# Side-chain replacements in a nanobody designed against a sorghum glutaredoxin domain-containing protein

Target, a glutaredoxin domain-containing protein from *Sorghum bicolor*: MDRMAKLASERAVVVFTASNCSMGDVVASLLNSLGVNAAVHDLDRDPRGQEMERELASRLGAGAGGRGSPAVPAVFVGGHLVGGTSRVMALHLAGELVPMLKSAGALWL

Starting nanobody: QVQLQESGGGLVQPGGSLRLSCAASGSTDDIEFMGWYRQPPGKQREWVATIVADILPIYADSVKGRFAISRDNAKNTVYLQMNDLKPEDTAVYYCNAQQGSHESWGQGTQVTVSS

Here is the predicted structure of the unmutated complex.
């Protein structure tokens, strides 16, 4: 099991971010406002952060490491990649994010 | 391409209020998010507030209950109403717009909270 999969499975919700990721704070704050205390993992502070960033960029369809094609923030729910900022916000606006969080056990009721 | 122009910054006493505006021009049809960030003196830029599709405002904890973000789609303008201002709110405030993977920034407007 690779390091990213291990980290993504340690909590019901995990957010991979970077220190220069402006939207990482937005996503984490949204989750907190919904009652989810996501585990936030900063790739800039991980010795294998560049490997994980490249993998996330590939899975999200973003260019490797580019600020204009961000691999972060990347949100995992129940160990499964949900997406980046745009996808998470779209799910929330459509009323689909809260049910997804409940199904993964991140929210009660 | 989207161009963003901030206005409304200034000097205000603690406890005072300011309203920032950010006018968007250009290809604005597919803007997903607009928001405000700030850079305090000697610190990294930090997120303040975002509005999703002019419906859902989201705030940083430090400004909840004091700041309000809104958007006027007819004018392609986003506003940040800042109430109960504190010295720690002193910063250059930047407007931001997201269109898919494309990100646009304004030039910034200075807000100074000082007696």
């Amino acid at each position: 099991m690779d390091r990213m999969a291990k980290l993504a499975s340690e909590r019901a919700v995990v957010v991979f971010t970077a220190s220069n990721c402006s939207m990482g704070d937005v996503v984490a704050s949204l989750l907190n406002s919904l009652g989810v205390n996501a585990a936030v993992h900063d790739l800039d502070r991980d010795p294998r952060g560049q490997e994980m960033e490249r993998e996330l960029a590939s899975r999200l369809g973003a260019g490797a490491g580019g600020r204009g094609s961000p691999a972060v923030p990347a949100v995992f729910v129940g160990g499964h990649l949900v997406g980046g900022t745009s996808r998470v916000m779209a799910l929330h606006l459509a009323g689909e994010l809260v049910p997804m969080l409940k199904s993964a056990g991140a929210l009660w009721l | 391409q989207v161009q963003l122009q901030e206005s409304g910054g200034g000097l205000v006493q603690p406890g005072g209020s300011l309203r920032l505006s950010c006018a968007a021009s250009g290809s604005t049809d597919d803007i997903e998010f607009m928001g405000w960030y700030r850079q305090p003196p000697g610190k990294q830029r930090e997120w303040v507030a975002t509005i999703v599709a002019d419906i859902l405002p989201i705030y940083a904890d430090s400004v909840k209950g004091r700041f309000a973000i809104s958007r006027d789609n007819a004018k392609n303008t986003v506003y940040l109403q800042m109430n109960d201002l504190k010295p720690e709110d002193t910063a250059v405030y930047y407007c931001n717009a997201q269109q898919g993977s494309h990100e646009s920034w304004g030039q910034g407007t200075q807000v100074t909270v000082s007696s």

The site on the target comprised helical surfaces spanning Met23 to Leu30 and Thr85 to Leu93, with loops around Ser22 and from Arg67 to Pro70. In the starting nanobody, Glu32 of CDR1 hydrogen-bonded to target Ser86, and Phe33 packed against target Thr85, Ser86 and Met89. Val52 and Ile58 of CDR2 also rested on Met89. From the framework, Tyr37 met target Ser22, and Trp47 lay against target Asp25, Val26 and Ser29.

All structures and effects on binding were computed rather than measured. Residues were numbered sequentially along each chain, not by an antibody scheme. Each mutant carried one replacement in the nanobody and was compared with the reference, the best design up to that point, which was initially the starting sequence.

## Isoleucine 58 to histidine

After the replacement of isoleucine 58 with histidine, the predicted affinity for the target was lower. Ile58 had packed against target Met89, whereas the mutant could not be placed on the target with confidence. A rigid, polar imidazole was probably a poor partner for the nonpolar methionine side chain.

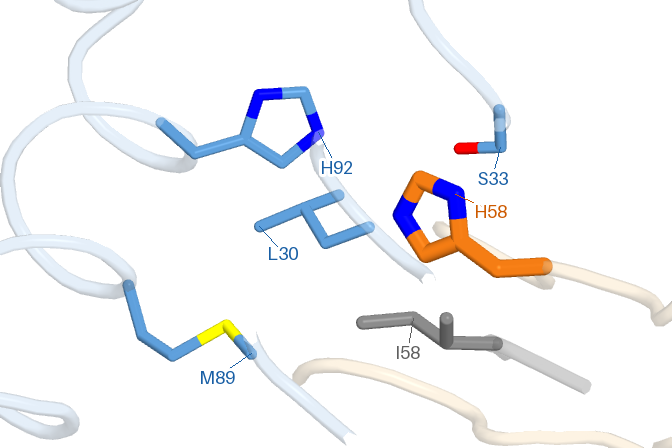
Isoleucine 58 to histidine near target Leu30, Ser33, Met89 and His92, with the old side chain in gray, the new one in orange and target residues in blue. Dashes in these pictures mark polar contacts in a single prediction; only those that persist from model to model count as bonds in the text.

## Serine 101 to glutamine

In the calculations, changing serine 101 to glutamine appeared neutral for binding. Ser101, in CDR3, had only grazed target Gly68. Gln101 hydrogen-bonded to the backbone of that glycine and packed along Gly68, Ser69 and Pro70. The added contacts brought no evident benefit, and the reference was retained.

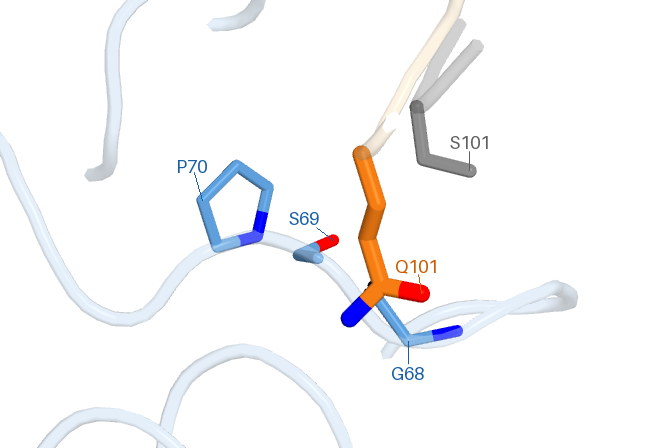
Serine 101 to glutamine beside target Gly68, Ser69 and Pro70.

## Phenylalanine 33 to leucine

The phenylalanine 33 to leucine mutant was predicted to be an impaired binder. The ring had covered target Thr85, Ser86 and Met89, and with leucine no reliable complex emerged. Since leucine is also hydrophobic, the position seemed to depend on the size or flat shape of the ring.

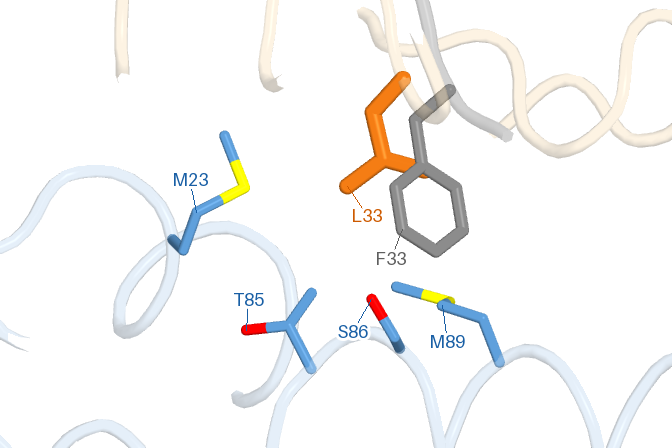
Phenylalanine 33 to leucine, with target Met23, Thr85, Ser86 and Met89.

## Phenylalanine 33 to threonine

With threonine in place of phenylalanine 33, the computed affinity fell. The binding geometry became uncertain, so the new contacts could not be described. Short and partly polar, threonine presumably could not span the target surface from Thr85 to Met89 as the ring had.

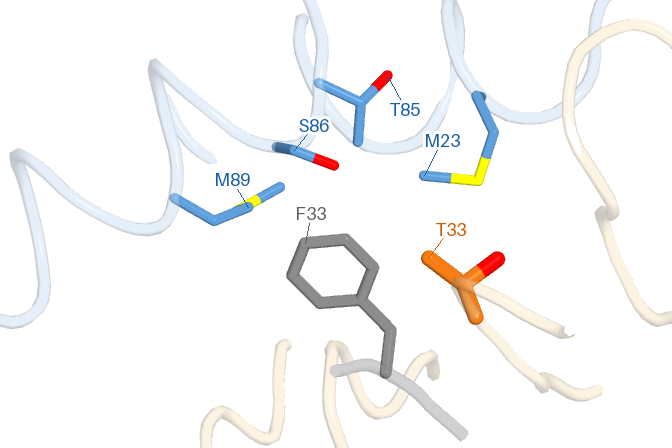
Phenylalanine 33 to threonine, with target Met23, Thr85, Ser86 and Met89.

## Isoleucine 55 to serine

Replacing isoleucine 55 with serine appeared to leave predicted binding unchanged. Both side chains only brushed target Leu93, suggesting that this CDR2 position contributed little. Elsewhere, nanobody Tyr37 gained a hydrogen bond to target Ser22 and nanobody Thr50 settled against target Val26, but the mutant was not carried forward.

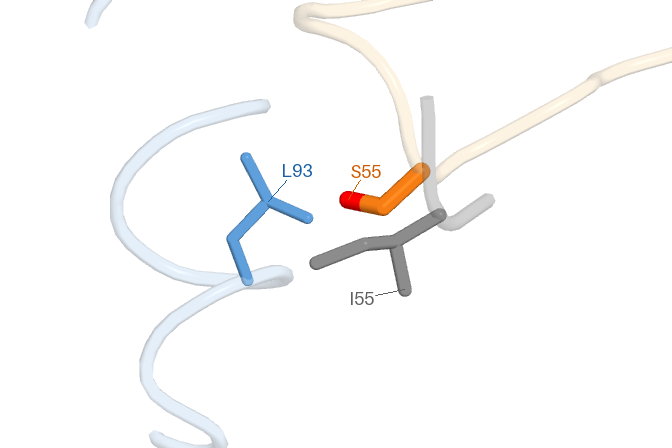
Isoleucine 55 to serine near target Leu93.

## Glutamate 32 to valine

The glutamate 32 to valine mutant was modelled as a weaker binder. Glu32 had hydrogen-bonded to target Ser86, and the valine mutant had no well-defined placement. A valine side chain cannot form hydrogen bonds, which offered a plausible explanation.

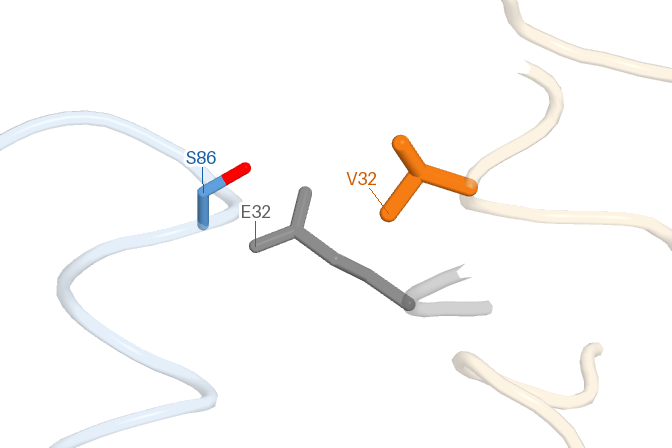
Glutamate 32 to valine near target Ser86.

## Glutamate 32 to arginine

After glutamate 32 was changed to arginine, the expected affinity was lower. Again, a model with a hydrogen bond to target Ser86 gave way to an uncertain one. Arginine is polar, but it is longer, positively charged and a hydrogen-bond donor. Together with the valine result, this suggested a preference for an acceptor such as the carboxylate.

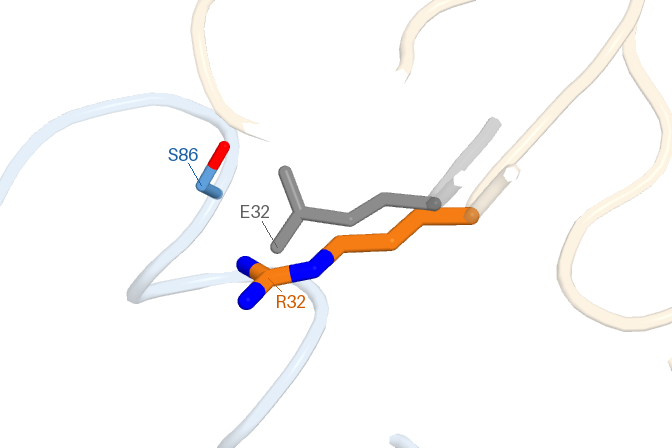
Glutamate 32 to arginine near target Ser86.

## Leucine 56 to isoleucine

In the model, changing leucine 56 to isoleucine appeared to compromise binding. Leu56 had made only glancing contact with target His92, yet the mutant yielded no dependable complex. So marginal a contact did not explain the result, although branching closer to the backbone may have disturbed CDR2.

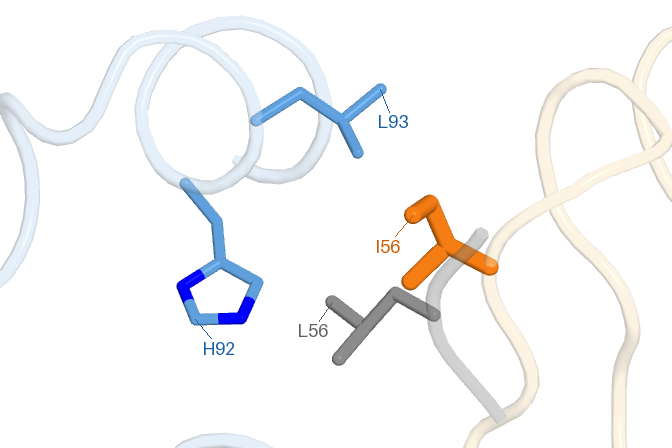
Leucine 56 to isoleucine near target His92 and Leu93.

## Glycine 100 to glutamine

The glycine 100 to glutamine mutant was predicted to be an equivalent binder. Gly100 had lain at the fringe of target Ser86, while Gln100 lightly touched target Arg67 and Pro70. Nanobody Gln98 also gained a hydrogen bond to target Ser22. CDR3 apparently had room for a side chain here but little use for this one, and glycine was kept.

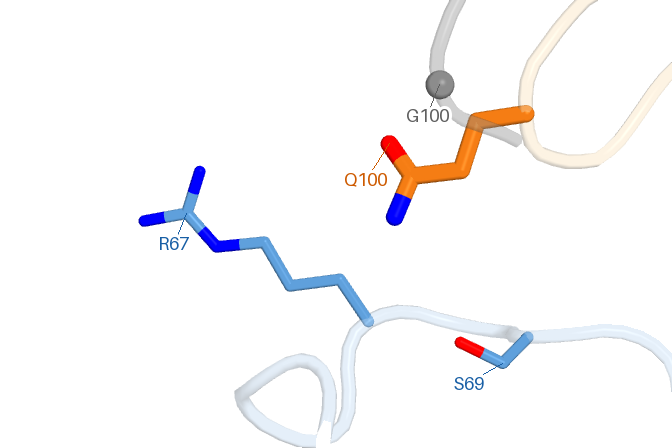
Glycine 100 to glutamine near target Arg67 and Ser69.

## Threonine 50 to serine

Once threonine 50 was replaced with serine, the predicted affinity decreased. Thr50 had been in slight contact with target Val26, and the mutant's position on the target was unresolved. The missing methyl group may have helped fill the space beside the valine or support CDR2, but the contacts alone did not settle this.

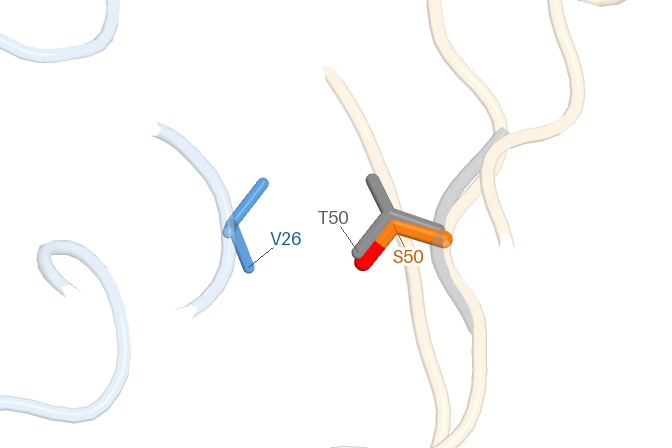
Threonine 50 to serine near target Val26.

## Histidine 102 to aspartate

According to the calculations, replacing histidine 102 with aspartate appeared to boost binding. His102 had made no consistent contact, whereas Asp102 formed a salt bridge with target Arg67. Nanobody Gln99 also came to rest on that arginine, and nanobody Gln98 hydrogen-bonded to target Ser22. Pairing the opposite charges probably helped anchor CDR3 to the target loop. This mutant became the reference.

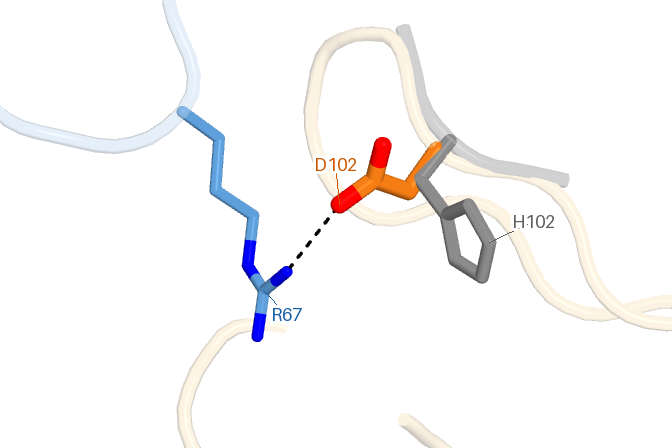
Histidine 102 to aspartate beside target Arg67, with the old binder laid onto the new pose.

## Isoleucine 58 to methionine

The isoleucine 58 to methionine mutant was predicted to be an improved binder. Ile58 had packed only against target Met89, while Met58 also reached target Val26 and Leu30. Nanobody Trp47, Thr50 and Ser101 gained packing against target Asp25, Val26 and Ser69, respectively. Unlike histidine, a long, flexible, nonpolar side chain seemed able to follow the hydrophobic surface across both helices. Met58 joined Asp102 in the reference.

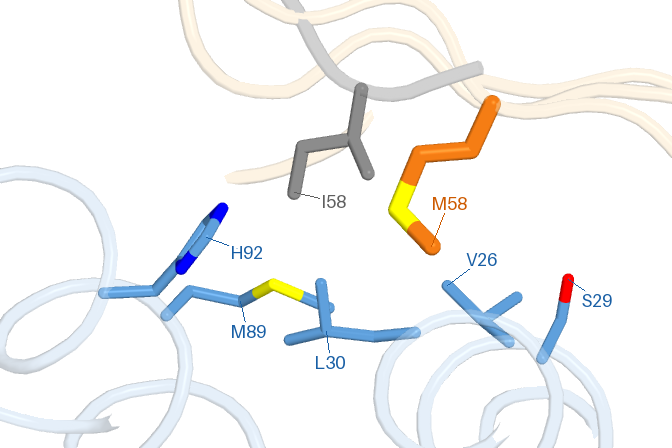
Isoleucine 58 to methionine among target Val26, Ser29, Leu30, Met89 and His92.

## Threonine 50 to phenylalanine

After the change from threonine 50 to phenylalanine, the computed affinity was much lower. Thr50 by then packed against target Val26. Phe50 kept that contact and added target Met23, but nanobody Phe33 lost its packing on target Ser86. The bulky ring may have crowded Phe33. As serine had also fared poorly, the space appeared suited to something of threonine's size.

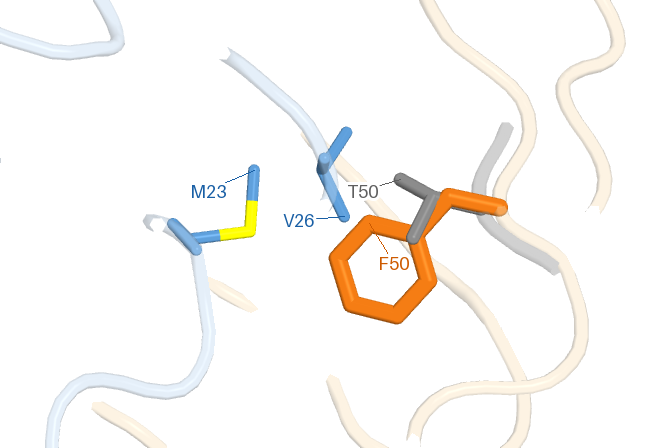
Threonine 50 to phenylalanine against target Met23 and Val26.

## Serine 101 to aspartate

Changing serine 101 to aspartate appeared neutral for predicted binding. In the reference, Ser101 hydrogen-bonded to the backbone of target Arg67, formed a main-chain hydrogen bond with target Gly68, and packed on Ser69 and Pro70. Asp101 lost the bond to Arg67 but kept the rest and added packing on Gly68, which may have compensated. Serine was retained.

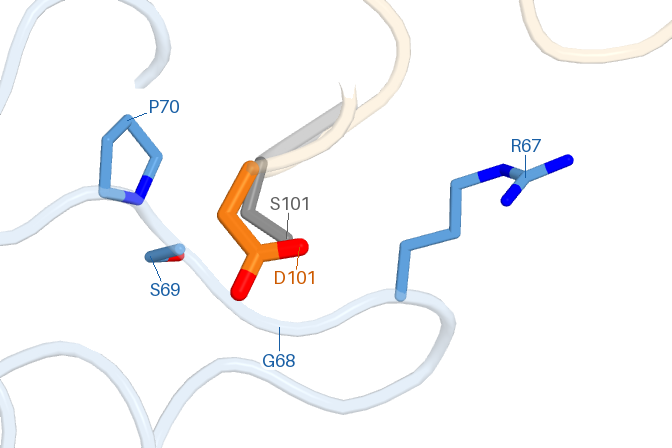
Serine 101 to aspartate along target Arg67, Gly68, Ser69 and Pro70.

## Alanine 53 to phenylalanine

The alanine 53 to phenylalanine mutant was modelled as a greatly improved binder. Ala53 had no persistent contact with the target, whereas Phe53 packed against target Ser86, Met89, Ala90 and Leu93. The ring probably covered a largely nonpolar helical face that alanine was too short to reach. Nanobody Ser101 also gained a main-chain hydrogen bond with target Arg67. Phe53 was added to the reference, alongside Met58 and Asp102.

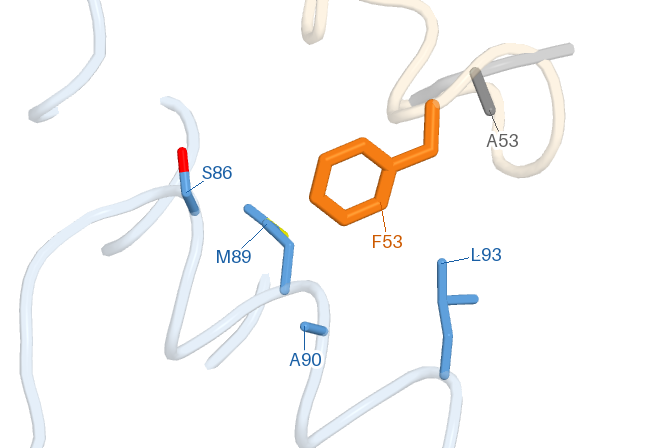
Alanine 53 to phenylalanine against target Ser86, Met89, Ala90 and Leu93.

## Isoleucine 55 to valine

With isoleucine 55 shortened to valine, the predicted affinity was about the same. Ile55 now packed against target Leu93, which Val55 only skimmed. As with the earlier serine mutant, the position behaved like a tolerant edge of the interface. The reference stood.

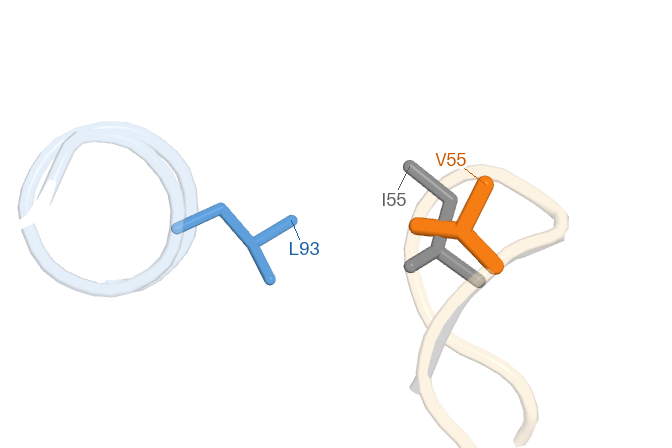
Isoleucine 55 to valine near target Leu93.

## Serine 101 to aspartate, with Phe53 present

On this reference, changing serine 101 to aspartate appeared to compromise predicted binding severely. Ser101 had formed main-chain hydrogen bonds with target Arg67 and Gly68, and a further bond to the Arg67 backbone. Asp101 kept only the packing on target Ser69 and Pro70. Nanobody Asp30 lost its salt bridge and packing with Arg67, and nanobody Phe53 lost contact with target Ser86, although nanobody Glu32 gained packing there.

The same replacement had been neutral before Phe53 was introduced. The more closely bonded loop may have left less freedom for a carboxylate, which cannot donate a hydrogen bond as the serine hydroxyl does.

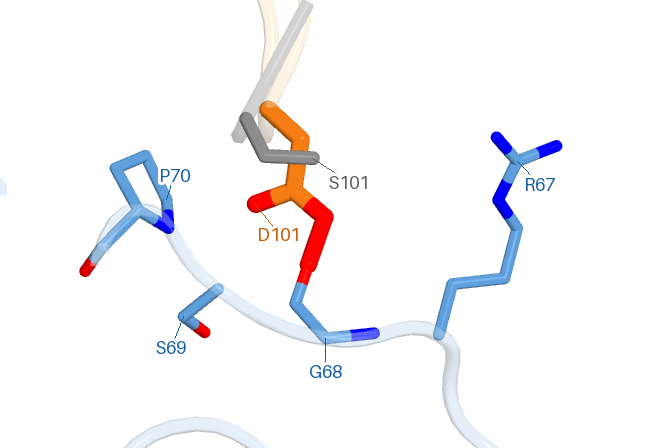
Serine 101 to aspartate in the nanobody carrying Phe53, along target Arg67, Gly68, Ser69 and Pro70.

## Phenylalanine 33 to tyrosine

The phenylalanine 33 to tyrosine mutant was predicted to be a greatly impaired binder. Phe33 had packed against target Met23, Thr85, Ser86 and Met89, and no credible arrangement was found for the mutant. The added hydroxyl may have lacked room or a polar partner. Taken with the leucine and threonine results, this pointed to a close fit around the unsubstituted ring.

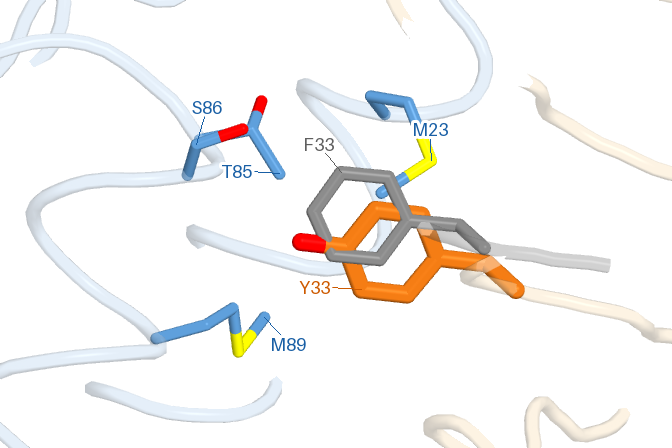
Phenylalanine 33 to tyrosine, with target Met23, Thr85, Ser86 and Met89.

## The final design and the preferences of the target

The best design combined histidine 102 to aspartate, isoleucine 58 to methionine and alanine 53 to phenylalanine. It was predicted to bind far better than the starting nanobody, through a confidently modelled interface.

Final nanobody: QVQLQESGGGLVQPGGSLRLSCAASGSTDDIEFMGWYRQPPGKQREWVATIVFDILPMYADSVKGRFAISRDNAKNTVYLQMNDLKPEDTAVYYCNAQQGSDESWGQGTQVTVSS

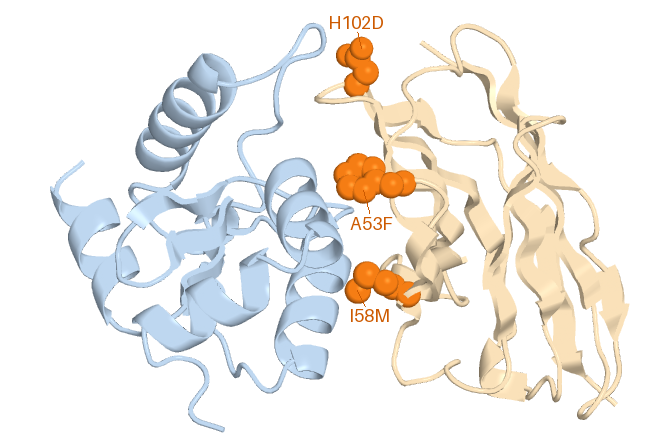
The whole final complex, with the target in pale blue, the nanobody in pale orange and the side chains that differ from the start as orange spheres.

The predictions favored nonpolar coverage of the target helices around Met89. On the nanobody, this meant phenylalanine at positions 33 and 53 and a flexible methionine at 58 that extended to target Val26 and Leu30. Framework Trp47 and Tyr37 held contacts around target Val26 and Ser22, although neither was varied.

At the polar margins, the predictions favored an acceptor at nanobody position 32 for target Ser86 and an acidic side chain at 102 for target Arg67, which nanobody Asp30 also engaged. A small hydroxyl side chain at 101 suited the backbone of the target loop in the final design. Positions 55 and 100 tolerated the replacements tried, without gain.

The predictions disfavored every tested departure from nanobody Phe33 or Glu32, serine or phenylalanine at 50, isoleucine at 56, histidine at 58, and aspartate at 101 once Phe53 was present. Overall, they favored nonpolar side chains sized to the available helical surface and a complementary charge for target Arg67, with existing close fits left undisturbed.